# Fitting an antibody to the helical face of an addiction module component

The surface this antibody Fv came to cover on its target, an addiction module component, was helical and rich in charge. Aspartates and glutamates lay alongside basic residues, glutamines and a few hydrophobic side chains.

Target: MSDELVAELEQIQAAYKAAVEAWIVAIKEEEALVSTAPKSIEDIDKWEDAHFREDDARNKVIELKQQYEDGLREKFFNF

Starting antibody: VH: QVQLQESGPGLVKPSQTLSLTCSFSGFSDSDSYYRFGWIRQPSGKGLEWLAHIGKFDKKDYNPSLKSRLTISKDTSKNQVSLKITSVTAADTAVYFCAHRVRGVDEFDYWGQGTLVTVSS VL: DIQMTQSTSSLSASVGDRVTITCRASQSVLKFLNWYQQKPGKAVKLLIYYNSRLQSGVPSRFSGSGSGTDYTLTISSLQQEDFATYFCQQSLVEPTTFGQGTKLEIK

The two are predicted to dock like this:
């Protein structure tokens, strides 16, 4: 019903906000590693690991954004 | 080919520290973003995630157990270790080591598990 | 924490049957839901991730579906090698949590 759709949208929105916050943390961790000139192969590998962690967090944001947009379309345009 | 194998003490007395080791092999350079984790399964119950460690020591713990857990890695031996302090009968379980990939691809390779019994 | 419940602990079926295994979450997991296969003495195998995406090397007779709190794993035509225990896992909210398993047995 419409109350169920509103509750679902609120859950997606809350999950999206949390995922964005986690993504911001991952971005800051990657930025900190790039801001220091690499001194070894291990430094480059640490930067690559942080990049993949940022990528993982970004993909979660993308999935949740799509779910939210689909839910908004259903709520406002499925009449 | 990725392989994971757990080893542990089998039997541990209450209040002692449980130490587990996971030996891993078969990773390529393309696996630079891998993480290793520990999951346990008490008899007749579901699985419980304990901890992860990344290639360069980024550590994540289950918040409900964090004060008792220490995860570590020795790259020279291709090993990941978990310690659980102050064990009780509730810590009796099969303990699994698992490889975690990025995104929605959770735990893609597992070891076969090792049973640990906490008993006086 | 999000509790994952597999209400059926054991299910009997025959080769060739269509089988469904259900998983319910205590709150919506927004399709961040994975399925695993466990056989005695063998390593656990990932089957399905993100609700409906098939892991590489997994036969197409396995499929996942669902939304919100209710998810299903379907085996369209059961094979001899499919007798195992199946677990669901949510990956939306830390800590990640698992169902207790559904054992699929030969009839």
């Amino acid at each position: 019903m419409s109350d169920e759709l509103v509750a679902e949208l609120e859950q997606i929105q809350a999950a999206y906000k949390a995922a964005v916050e986690a993504w911001i943390v991952a971005i800051k961790e990657e930025e900190a590693l790039v801001s220091t000139a690499p001194k070894s192969i291990e430094d480059i590998d640490k930067w690559e690991d942080a990049h993949f962690r940022e990528d993982d967090a970004r993909n979660k944001v993308i999935e949740l954004k799509q779910q939210y947009e689909d839910g908004l379309r259903e709520k406002f345009f499925n009449f | 080919q990725v392989q994971l194998q757990e080893s542990g003490p089998g039997l541990v007395k209450p209040s002692q520290t449980l130490s587990l080791t996971c030996s891993f092999s078969g990773f390529s350079d393309s696996d630079s973003y891998y993480r290793f984790g520990w999951i346990r399964q008490p008899s007749g119950k579901g699985l419980e995630w304990l901890a992860h460690i990344g290639k360069f020591d980024k550590k994540d713990y289950n918040p409900s157990l964090k004060s008792r857990l220490t995860i570590s890695k020795d790259t020279s031996k291709n090993q990941v270790s978990l310690k659980i302090t102050s064990v009780t009968a509730a810590d009796t379980a099969v303990y699994f080591c698992a490889h975690r990939v990025r995104g929605v691809d959770e735990f893609d390779y597992w070891g076969q598990g090792t049973l640990v019994t906490v008993s006086s | 924490d999000i509790q994952m419940t597999q209400s059926t602990s054991s299910l009997s079926a025959s080769v060739g049957d269509r089988v469904t295994i259900t998983c319910r979450a205590s709150q919506s997991v927004l399709k961040f839901l994975n399925w695993y296969q466990q056989k005695p003495g063998k390593a656990v195998k990932l089957l399905i991730y993100y609700n409906s995406r098939l892991q590489s090397g997994v036969p197409s007779r396995f499929s996942g579906s669902g939304s919100g709190t209710d998810y299903t794993l379907t085996i369209s035509s059961l094979q001899q090698e499919d007798f195992a225990t199946y677990f669901c896992q949510q990956s939306l909210v830390e800590p990640t949590t698992f169902g207790q398993g559904t054992k699929l047995e030969i009839k």

All structures and binding outcomes here came from computation, not experiment. H: and L: mark the antibody's heavy and light chains, each numbered sequentially, and unprefixed positions belong to the target. Each step mutated the parent sequence, meaning the best design up to that point.

## 1. Hydrophobic residues in the heavy loops

The first step changed H:Ser32 to Phe in CDR-H1, plus H:Arg102 to Ala and H:Asp105 to Phe in CDR-H3. The starting antibody had no reliable placement on the target, so the old contacts were unknown.

The variant looked like a far better binder in the prediction and became the parent sequence. H:Phe32 rested against Glu48 and H:Ala102 against Phe52 and Asp55, while H:Phe105 found no consistent partner. Removing a long arginine may have let CDR-H3 approach the helix, though no mutation was tested alone.

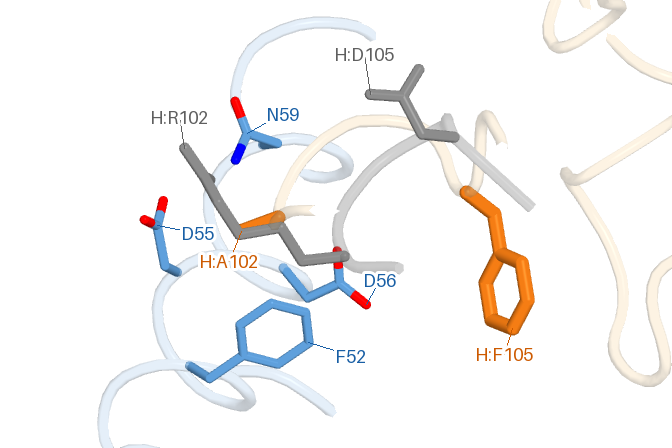
H:Arg102 to Ala and H:Asp105 to Phe, with old side chains gray, new ones orange, and target residues Phe52, Asp55, Asp56 and Asn59 blue. The close-ups each come from a single predicted structure, whose polar contacts are dashed; only those that persist from model to model count as bonds in the text.

## 2. The glycine in CDR-H3

H:Gly103 to Lys replaced a residue whose backbone hydrogen-bonded to Asp56.

Judged against the parent sequence, it conferred greatly diminished predicted binding and was dropped. No convincing complex formed. Lysine might seem a natural partner for aspartate, but this close backbone approach probably depended on glycine's small size or flexibility.

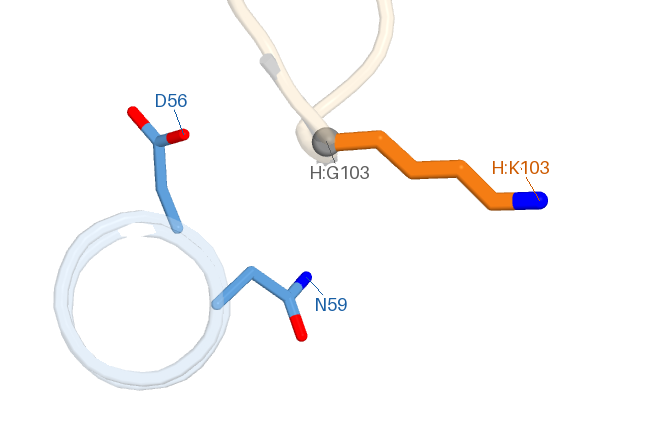
H:Gly103 to Lys beside Asp56 and Asn59.

## 3. Charges on both chains

This step combined H:Gly54 to Asp, L:Arg53 to Gly and L:Leu92 to Lys. The glycine had no regular contact, L:Arg53 in CDR-L2 formed a salt bridge with Glu63, and the backbone of L:Leu92 in CDR-L3 hydrogen-bonded to Lys60.

Following these mutations, modelled binding was sharply reduced, and the parent stayed. The antibody lost its defined position, plausibly because a salt bridge vanished while a positive charge arrived near Lys60.

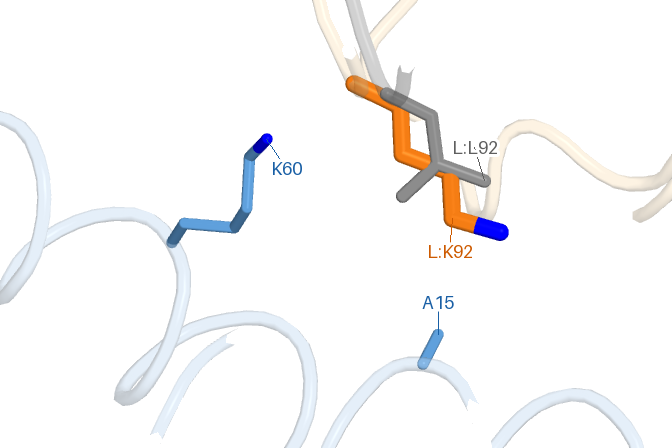
L:Leu92 to Lys, overlaid on the parent's pose near Ala15 and Lys60.

## 4. Acidic side chains in CDR-H2

Next came H:Lys58 to Asp, H:Asp60 to Glu and H:Phe105 to Asn. H:Lys58 made a backbone hydrogen bond to Asp49 and lay against both it and the like-charged Arg53. H:Asp60 paired with Arg53, and H:Phe105 had no lasting contact.

With these changes, the computed association seemed to deteriorate badly, leaving no clear binding mode, and none was kept. Asp49 may have repelled the new aspartate, and the longer glutamate may have misaligned the salt bridge.

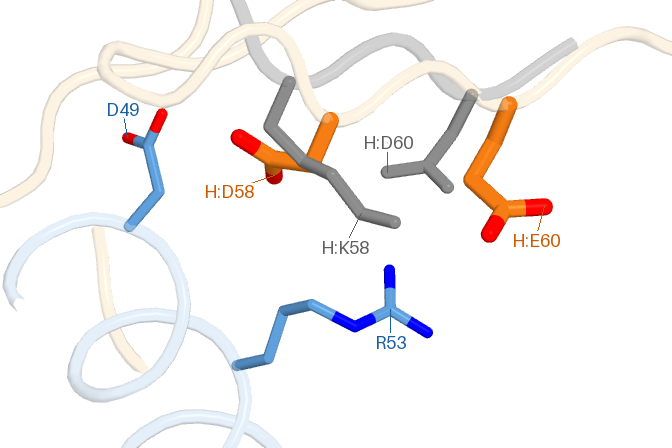
H:Lys58 to Asp and H:Asp60 to Glu, overlaid on the parent's pose near Asp49 and Arg53.

## 5. Two light-chain aromatics

H:Asp57 to Arg accompanied L:Phe32 to Val and L:Tyr50 to Asn. H:Asp57 only grazed Asp49. L:Phe32 in CDR-L1 covered Lys60 and Leu64, while L:Tyr50 in CDR-L2 leaned on Glu63 and hydrogen-bonded to Gln67.

The modelled variant looked like a much worse binder and was discarded. It could not be placed reliably, perhaps because the smaller side chains gave up too much nonpolar packing.

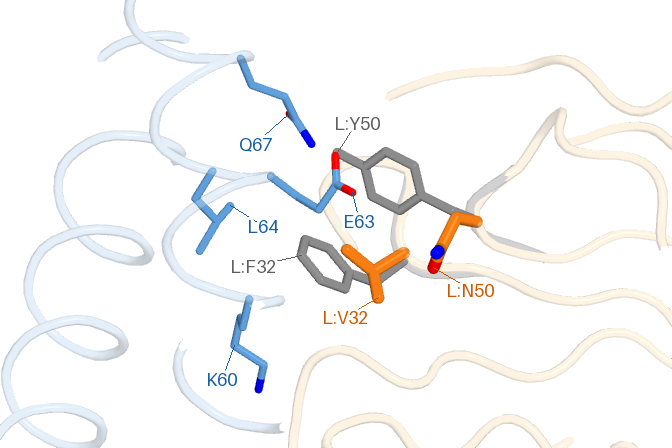
L:Tyr50 to Asn and L:Phe32 to Val, overlaid on the parent's pose near Lys60, Glu63, Leu64 and Gln67.

## 6. Three glancing contacts

The mutations were H:Val101 to Trp, L:Lys31 to Phe and L:Ser91 to Asn. The old residues brushed Phe52, Gln67 and Lys60, respectively.

Relative to the parent sequence, the trio gave far weaker predicted binding and was rejected. No dependable structure emerged. A light contact need not mean spare room, and tryptophan may have crowded CDR-H3.

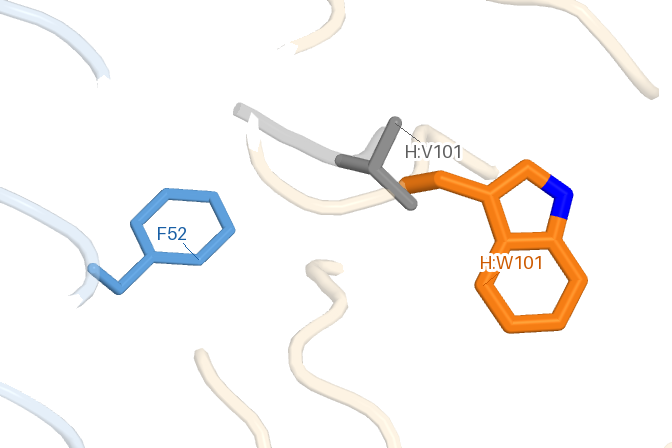
H:Val101 to Trp beside Phe52.

## 7. The heavy chain along the helix

This step changed H:Phe56 to Asn, H:Arg100 to Tyr and H:Ala102 to Ile. H:Phe56 in CDR-H2 lay across Asp45 and Glu48. Both CDR-H3 residues touched Phe52, with H:Arg100 also salt-bridging Asp56 and H:Ala102 meeting Asp55.

After these mutations, computed binding was greatly reduced, so the parent stood. The complex became uncertain, and lost aromatic packing, a broken salt bridge or crowding by isoleucine could each have contributed.

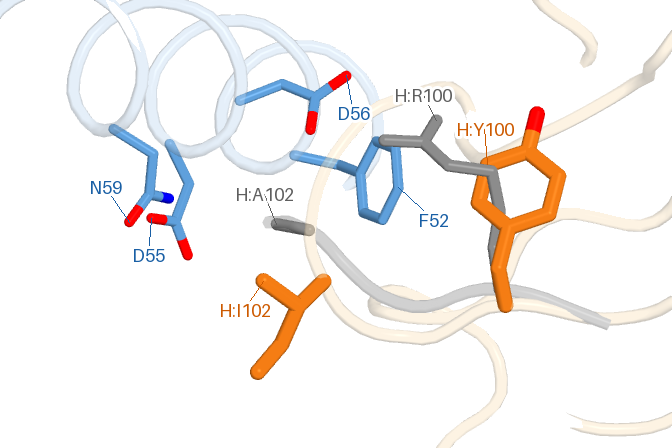
H:Ala102 to Ile and H:Arg100 to Tyr, overlaid on the parent's pose near Phe52, Asp55, Asp56 and Asn59.

## 8. A different ring in CDR-L2

L:Tyr50 to His altered only the residue touching Glu63 and Gln67.

With histidine, the predicted association seemed to deteriorate severely, and tyrosine stayed. The antibody had no settled placement. The smaller, more polar ring probably packed less well along the nonpolar stem of Glu63.

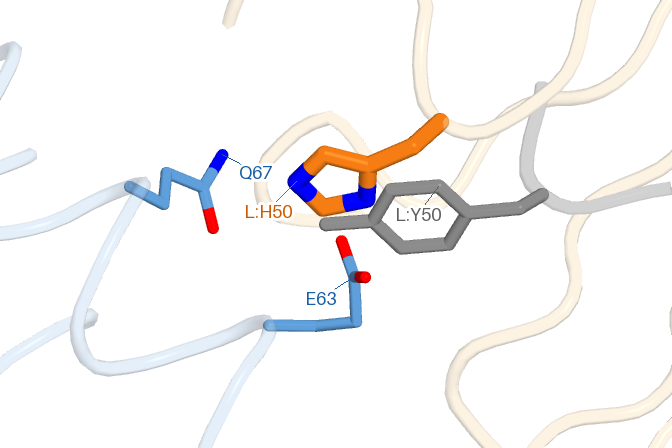
L:Tyr50 to His beside Glu63 and Gln67.

## 9. Redistributing heavy-chain aromatics

H:Phe32 to Ser, a reversion, came with H:Tyr33 to Leu and H:Lys55 to Phe. H:Phe32 had contacted Glu48, H:Tyr33 had spanned Glu48, His51 and Phe52, and H:Lys55 had lacked a stable partner.

This variant looked like a far poorer binder in the model and was set aside. No trustworthy arrangement remained. Reduced packing at Glu48 or a disturbed CDR-H2 might have been responsible, but the effects could not be separated.

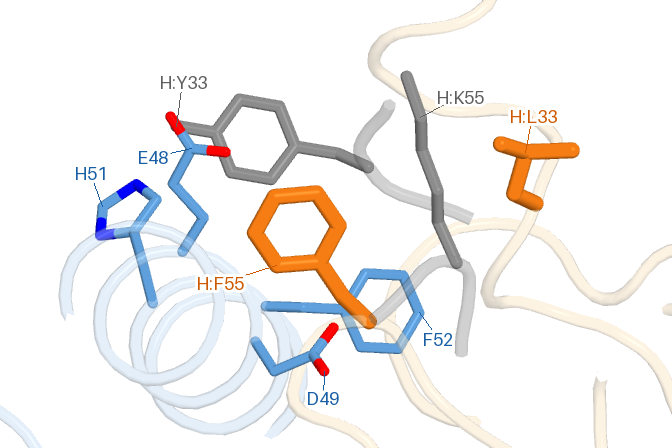
H:Lys55 to Phe and H:Tyr33 to Leu, overlaid on the parent's pose near Glu48, Asp49, His51 and Phe52.

## 10. Alanine in CDR-H2

H:Lys58 to Ala shortened the side chain lying against Asp49 and Arg53.

Judged against the parent sequence, it conferred improved predicted binding and was carried forward. Alanine preserved both the packing and the backbone hydrogen bond with Asp49 but no longer reached Arg53. The likely gain was relief from repulsion between positive charges, without putting an acid beside Asp49 as step 4 had.

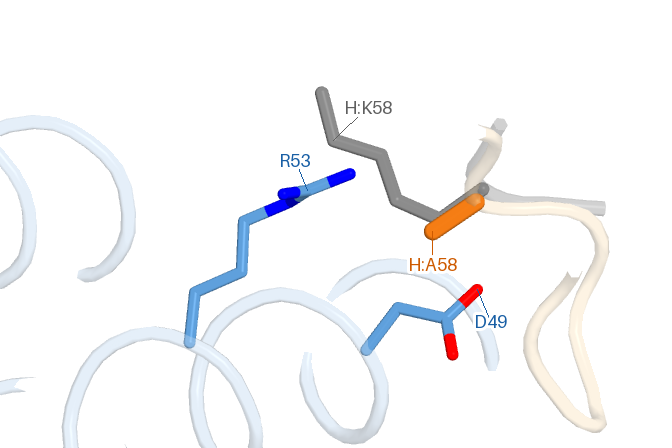
H:Lys58 to Ala beside Asp49 and Arg53.

## 11. Three leucines

H:Tyr33 to Leu returned, now with H:Phe36 to Leu and L:Tyr50 to Leu. H:Tyr33 touched Glu48, His51 and Phe52, H:Phe36 made no persistent contact, and L:Tyr50 engaged Glu63 and Gln67.

Following these mutations, predicted binding was enhanced, and all three entered the parent sequence. H:Leu33 kept the same partners, and L:Leu50 still met Glu63 but lacked the Gln67 hydrogen bond. These contacts did not explain the gain, though they suggested that hydrophobic packing sufficed at both positions and that H:Leu33 alone had not caused the loss in step 9.

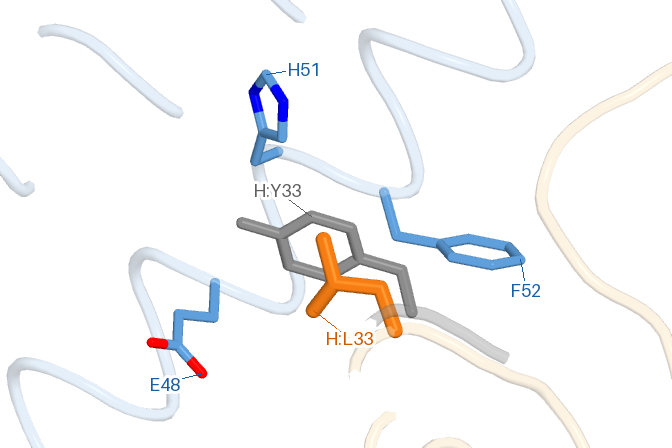
H:Tyr33 to Leu beside Glu48, His51 and Phe52.

## 12. Lysine facing Glu63

L:Leu50 to Lys put a positive charge where leucine pressed against Glu63.

With lysine, the modelled association seemed to deteriorate, so leucine remained. L:Lys50 hardly reached Glu63, and the salt bridge from L:Arg53 to Glu63 disappeared. The added charge may have displaced that arginine while also sacrificing packing.

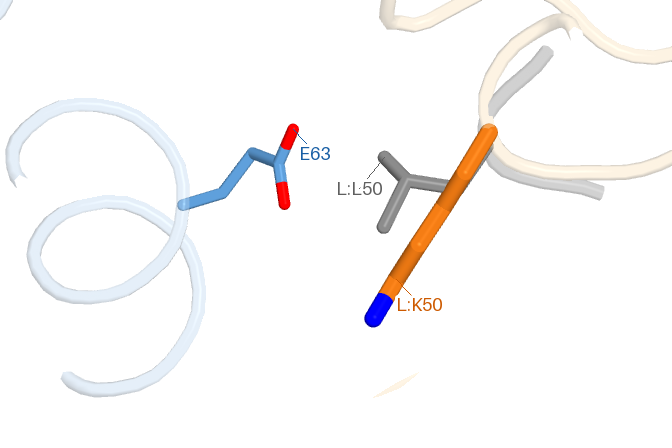
L:Leu50 to Lys beside Glu63.

## 13. Around Asp49 and Arg53

This step made H:Tyr34 to Met, H:Ala58 to Leu and H:Asp60 to Ser. The tyrosine skimmed Phe52, the alanine held Asp49, and the aspartate paired with Arg53.

The variant looked like a much weaker binder computationally and was not kept. Its position was unresolved. Serine could not replace the salt bridge, and leucine may have fitted poorly beside Asp49.

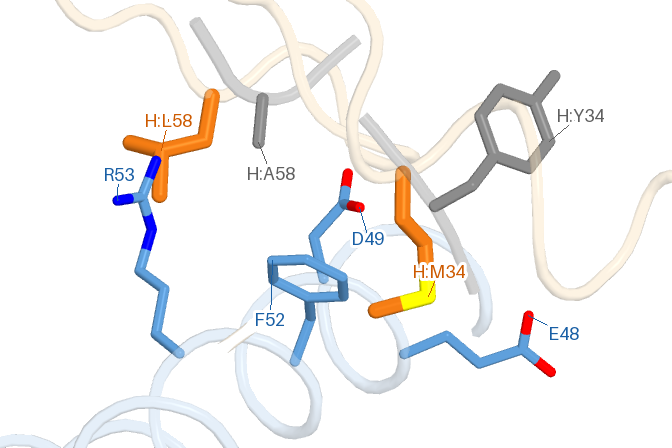
H:Ala58 to Leu and H:Tyr34 to Met, overlaid on the parent's pose near Glu48, Asp49, Phe52 and Arg53.

## 14. Tyrosine in new company

H:Asp31 to Ala and H:Val101 to Leu joined the reversion L:Leu50 to Tyr. H:Asp31 had no regular partner, H:Val101 grazed Phe52, and L:Leu50 rested on Glu63.

Compared with the parent sequence, the set conferred greatly diminished predicted binding and was dropped. L:Tyr50 packed against Glu63 and hydrogen-bonded to its backbone and to Gln67, while neither new heavy-chain residue held a contact. H:Tyr34 and H:Phe56 gained packing with Phe52, as did L:Leu30 with Gln11, but H:Arg35, H:Arg100 and H:Ala102 all lost Phe52. That rearrangement, possibly driven by H:Leu101, apparently outweighed the new hydrogen bonds.

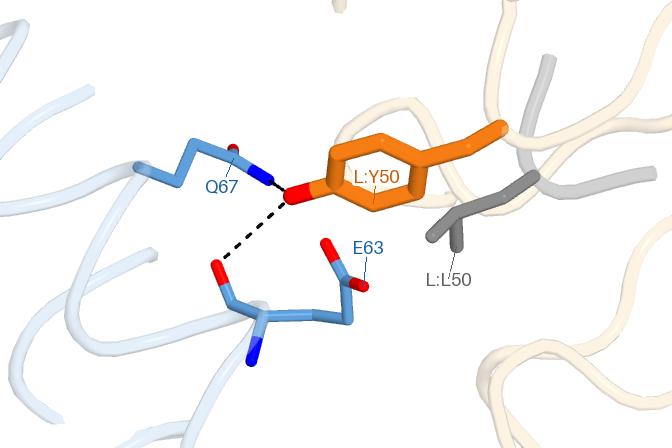
L:Leu50 to Tyr beside Glu63 and Gln67.

## 15. Rings at charged positions

The mutations were H:Arg35 to His, H:Asp60 to Trp and L:Ser28 to Asn. H:Arg35 in CDR-H1 salt-bridged Asp49, touched Phe52 and sat near the like-charged Arg53. H:Asp60 paired with Arg53, and L:Ser28 brushed Gln11.

Following these changes, computed binding was strongly reduced, and the parent stayed. H:His35 retained Phe52, H:Trp60 lay against Arg53, and L:Asn28 packed and hydrogen-bonded with Gln11. Both salt bridges were gone, however, and the new contacts apparently could not compensate.

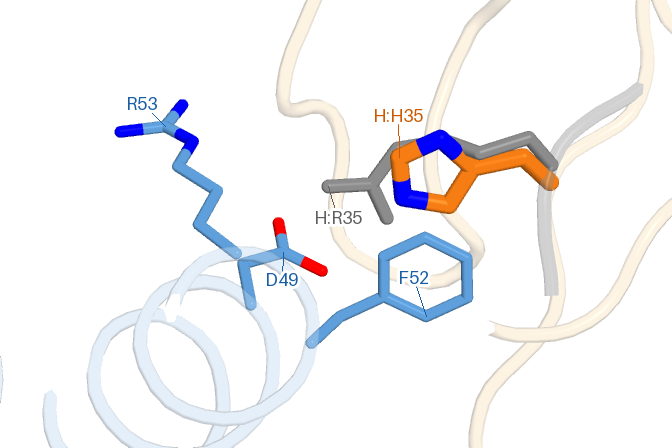
H:Arg35 to His beside Asp49, Phe52 and Arg53.

## 16. Leucines and an amide

H:Arg35 to Leu and H:Asp60 to Asn neutralized the partners of Asp49 and Arg53, while H:Val101 to Leu changed a marginal contact with Phe52.

With this set, the predicted association seemed to worsen greatly, and it was rejected. Of the new residues, only H:Leu35 held a contact, with Phe52. H:Phe105 picked up Lys60, but H:Arg100 lost Phe52 and H:Ala102 lost Asp55. Missing salt bridges and a shifted CDR-H3 were the likely costs.

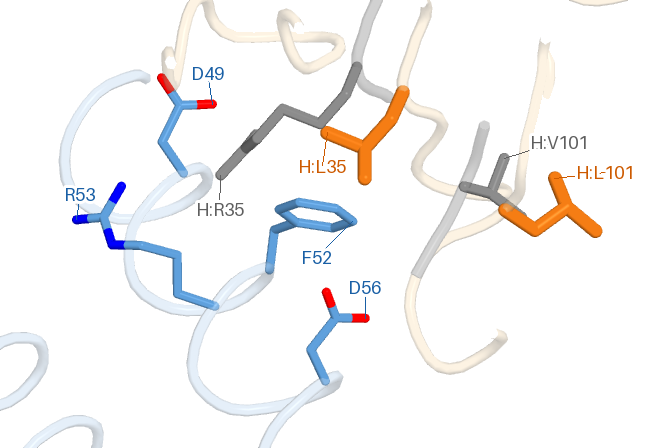
H:Arg35 to Leu and H:Val101 to Leu beside Asp49, Phe52, Arg53 and Asp56.

## 17. Charges in CDR-H1 and CDR-L1

This step combined H:Leu33 to Asp, H:Tyr34 to Lys and L:Phe32 to Arg. H:Leu33 covered Glu48, His51 and Phe52, H:Tyr34 just reached Phe52, and L:Phe32 spanned Lys60, Glu63 and Leu64.

The modelled variant looked like a far worse binder and was discarded. It had no credible docking position. Hydrophobic packing was probably lost on both chains, with like charges introduced near Glu48 and Lys60.

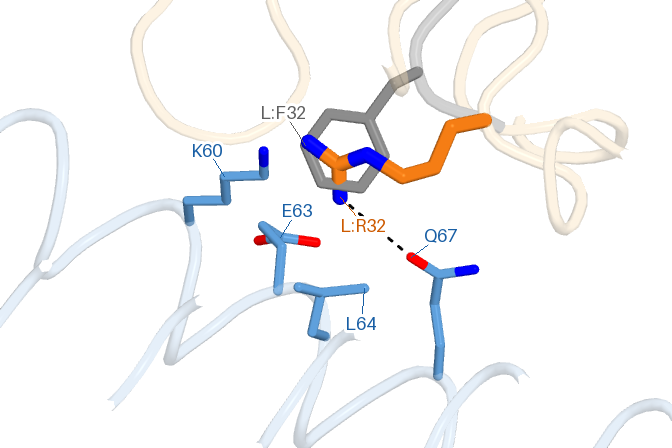
L:Phe32 to Arg beside Lys60, Glu63, Leu64 and Gln67.

## What the target wanted

The best design was the one from step 11, which also carried the mutations of steps 1 and 10. It was predicted to bind far better than the starting antibody, with moderate confidence in its interface.

Final antibody: VH: QVQLQESGPGLVKPSQTLSLTCSFSGFSDSDFLYRLGWIRQPSGKGLEWLAHIGKFDAKDYNPSLKSRLTISKDTSKNQVSLKITSVTAADTAVYFCAHRVAGVFEFDYWGQGTLVTVSS VL: DIQMTQSTSSLSASVGDRVTITCRASQSVLKFLNWYQQKPGKAVKLLIYLNSRLQSGVPSRFSGSGSGTDYTLTISSLQQEDFATYFCQQSLVEPTTFGQGTKLEIK

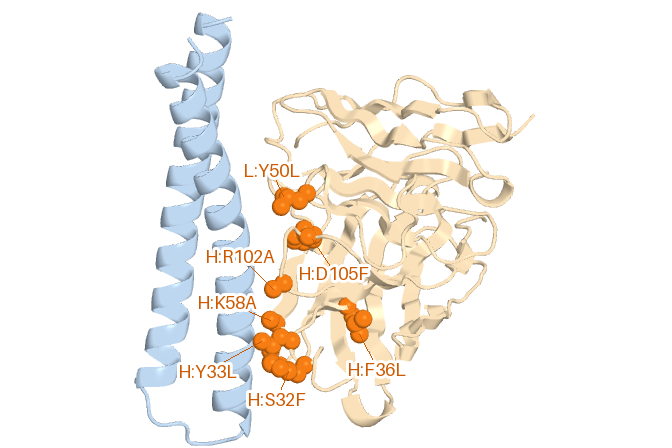
The whole final complex, with the target pale blue, the antibody pale orange, and side chains that differ from the start as orange spheres.

The predictions favored matched charges along the helix: H:Arg35 with Asp49, H:Asp60 with Arg53, H:Arg100 with Asp56, and L:Arg53 with Glu63. Around these they favored hydrophobic packing, with H:Leu33 over Glu48, His51 and Phe52, H:Phe56 over Asp45, Glu48 and Asp49, L:Leu30 on Ile12 and Leu64, L:Phe32 across Lys60, Glu63 and Leu64, and L:Leu50 on Glu63.

Small residues suited the close approaches: H:Ala58 at Asp49, H:Ala102 at Phe52 and Asp55, and H:Gly103 at Asp56. The backbones of H:Ala58, H:Gly103, L:Leu30 and L:Leu92 supplied hydrogen bonds.

The predictions disfavored lysine at H:58, H:103 or L:50, and histidine at L:50. Less certainly, since those mutations came in groups, they argued against enlarging H:Val101, putting charges at packing positions, and trading salt bridges or the CDR-H3 contacts with Phe52 for hydrogen bonds at the edge of the site.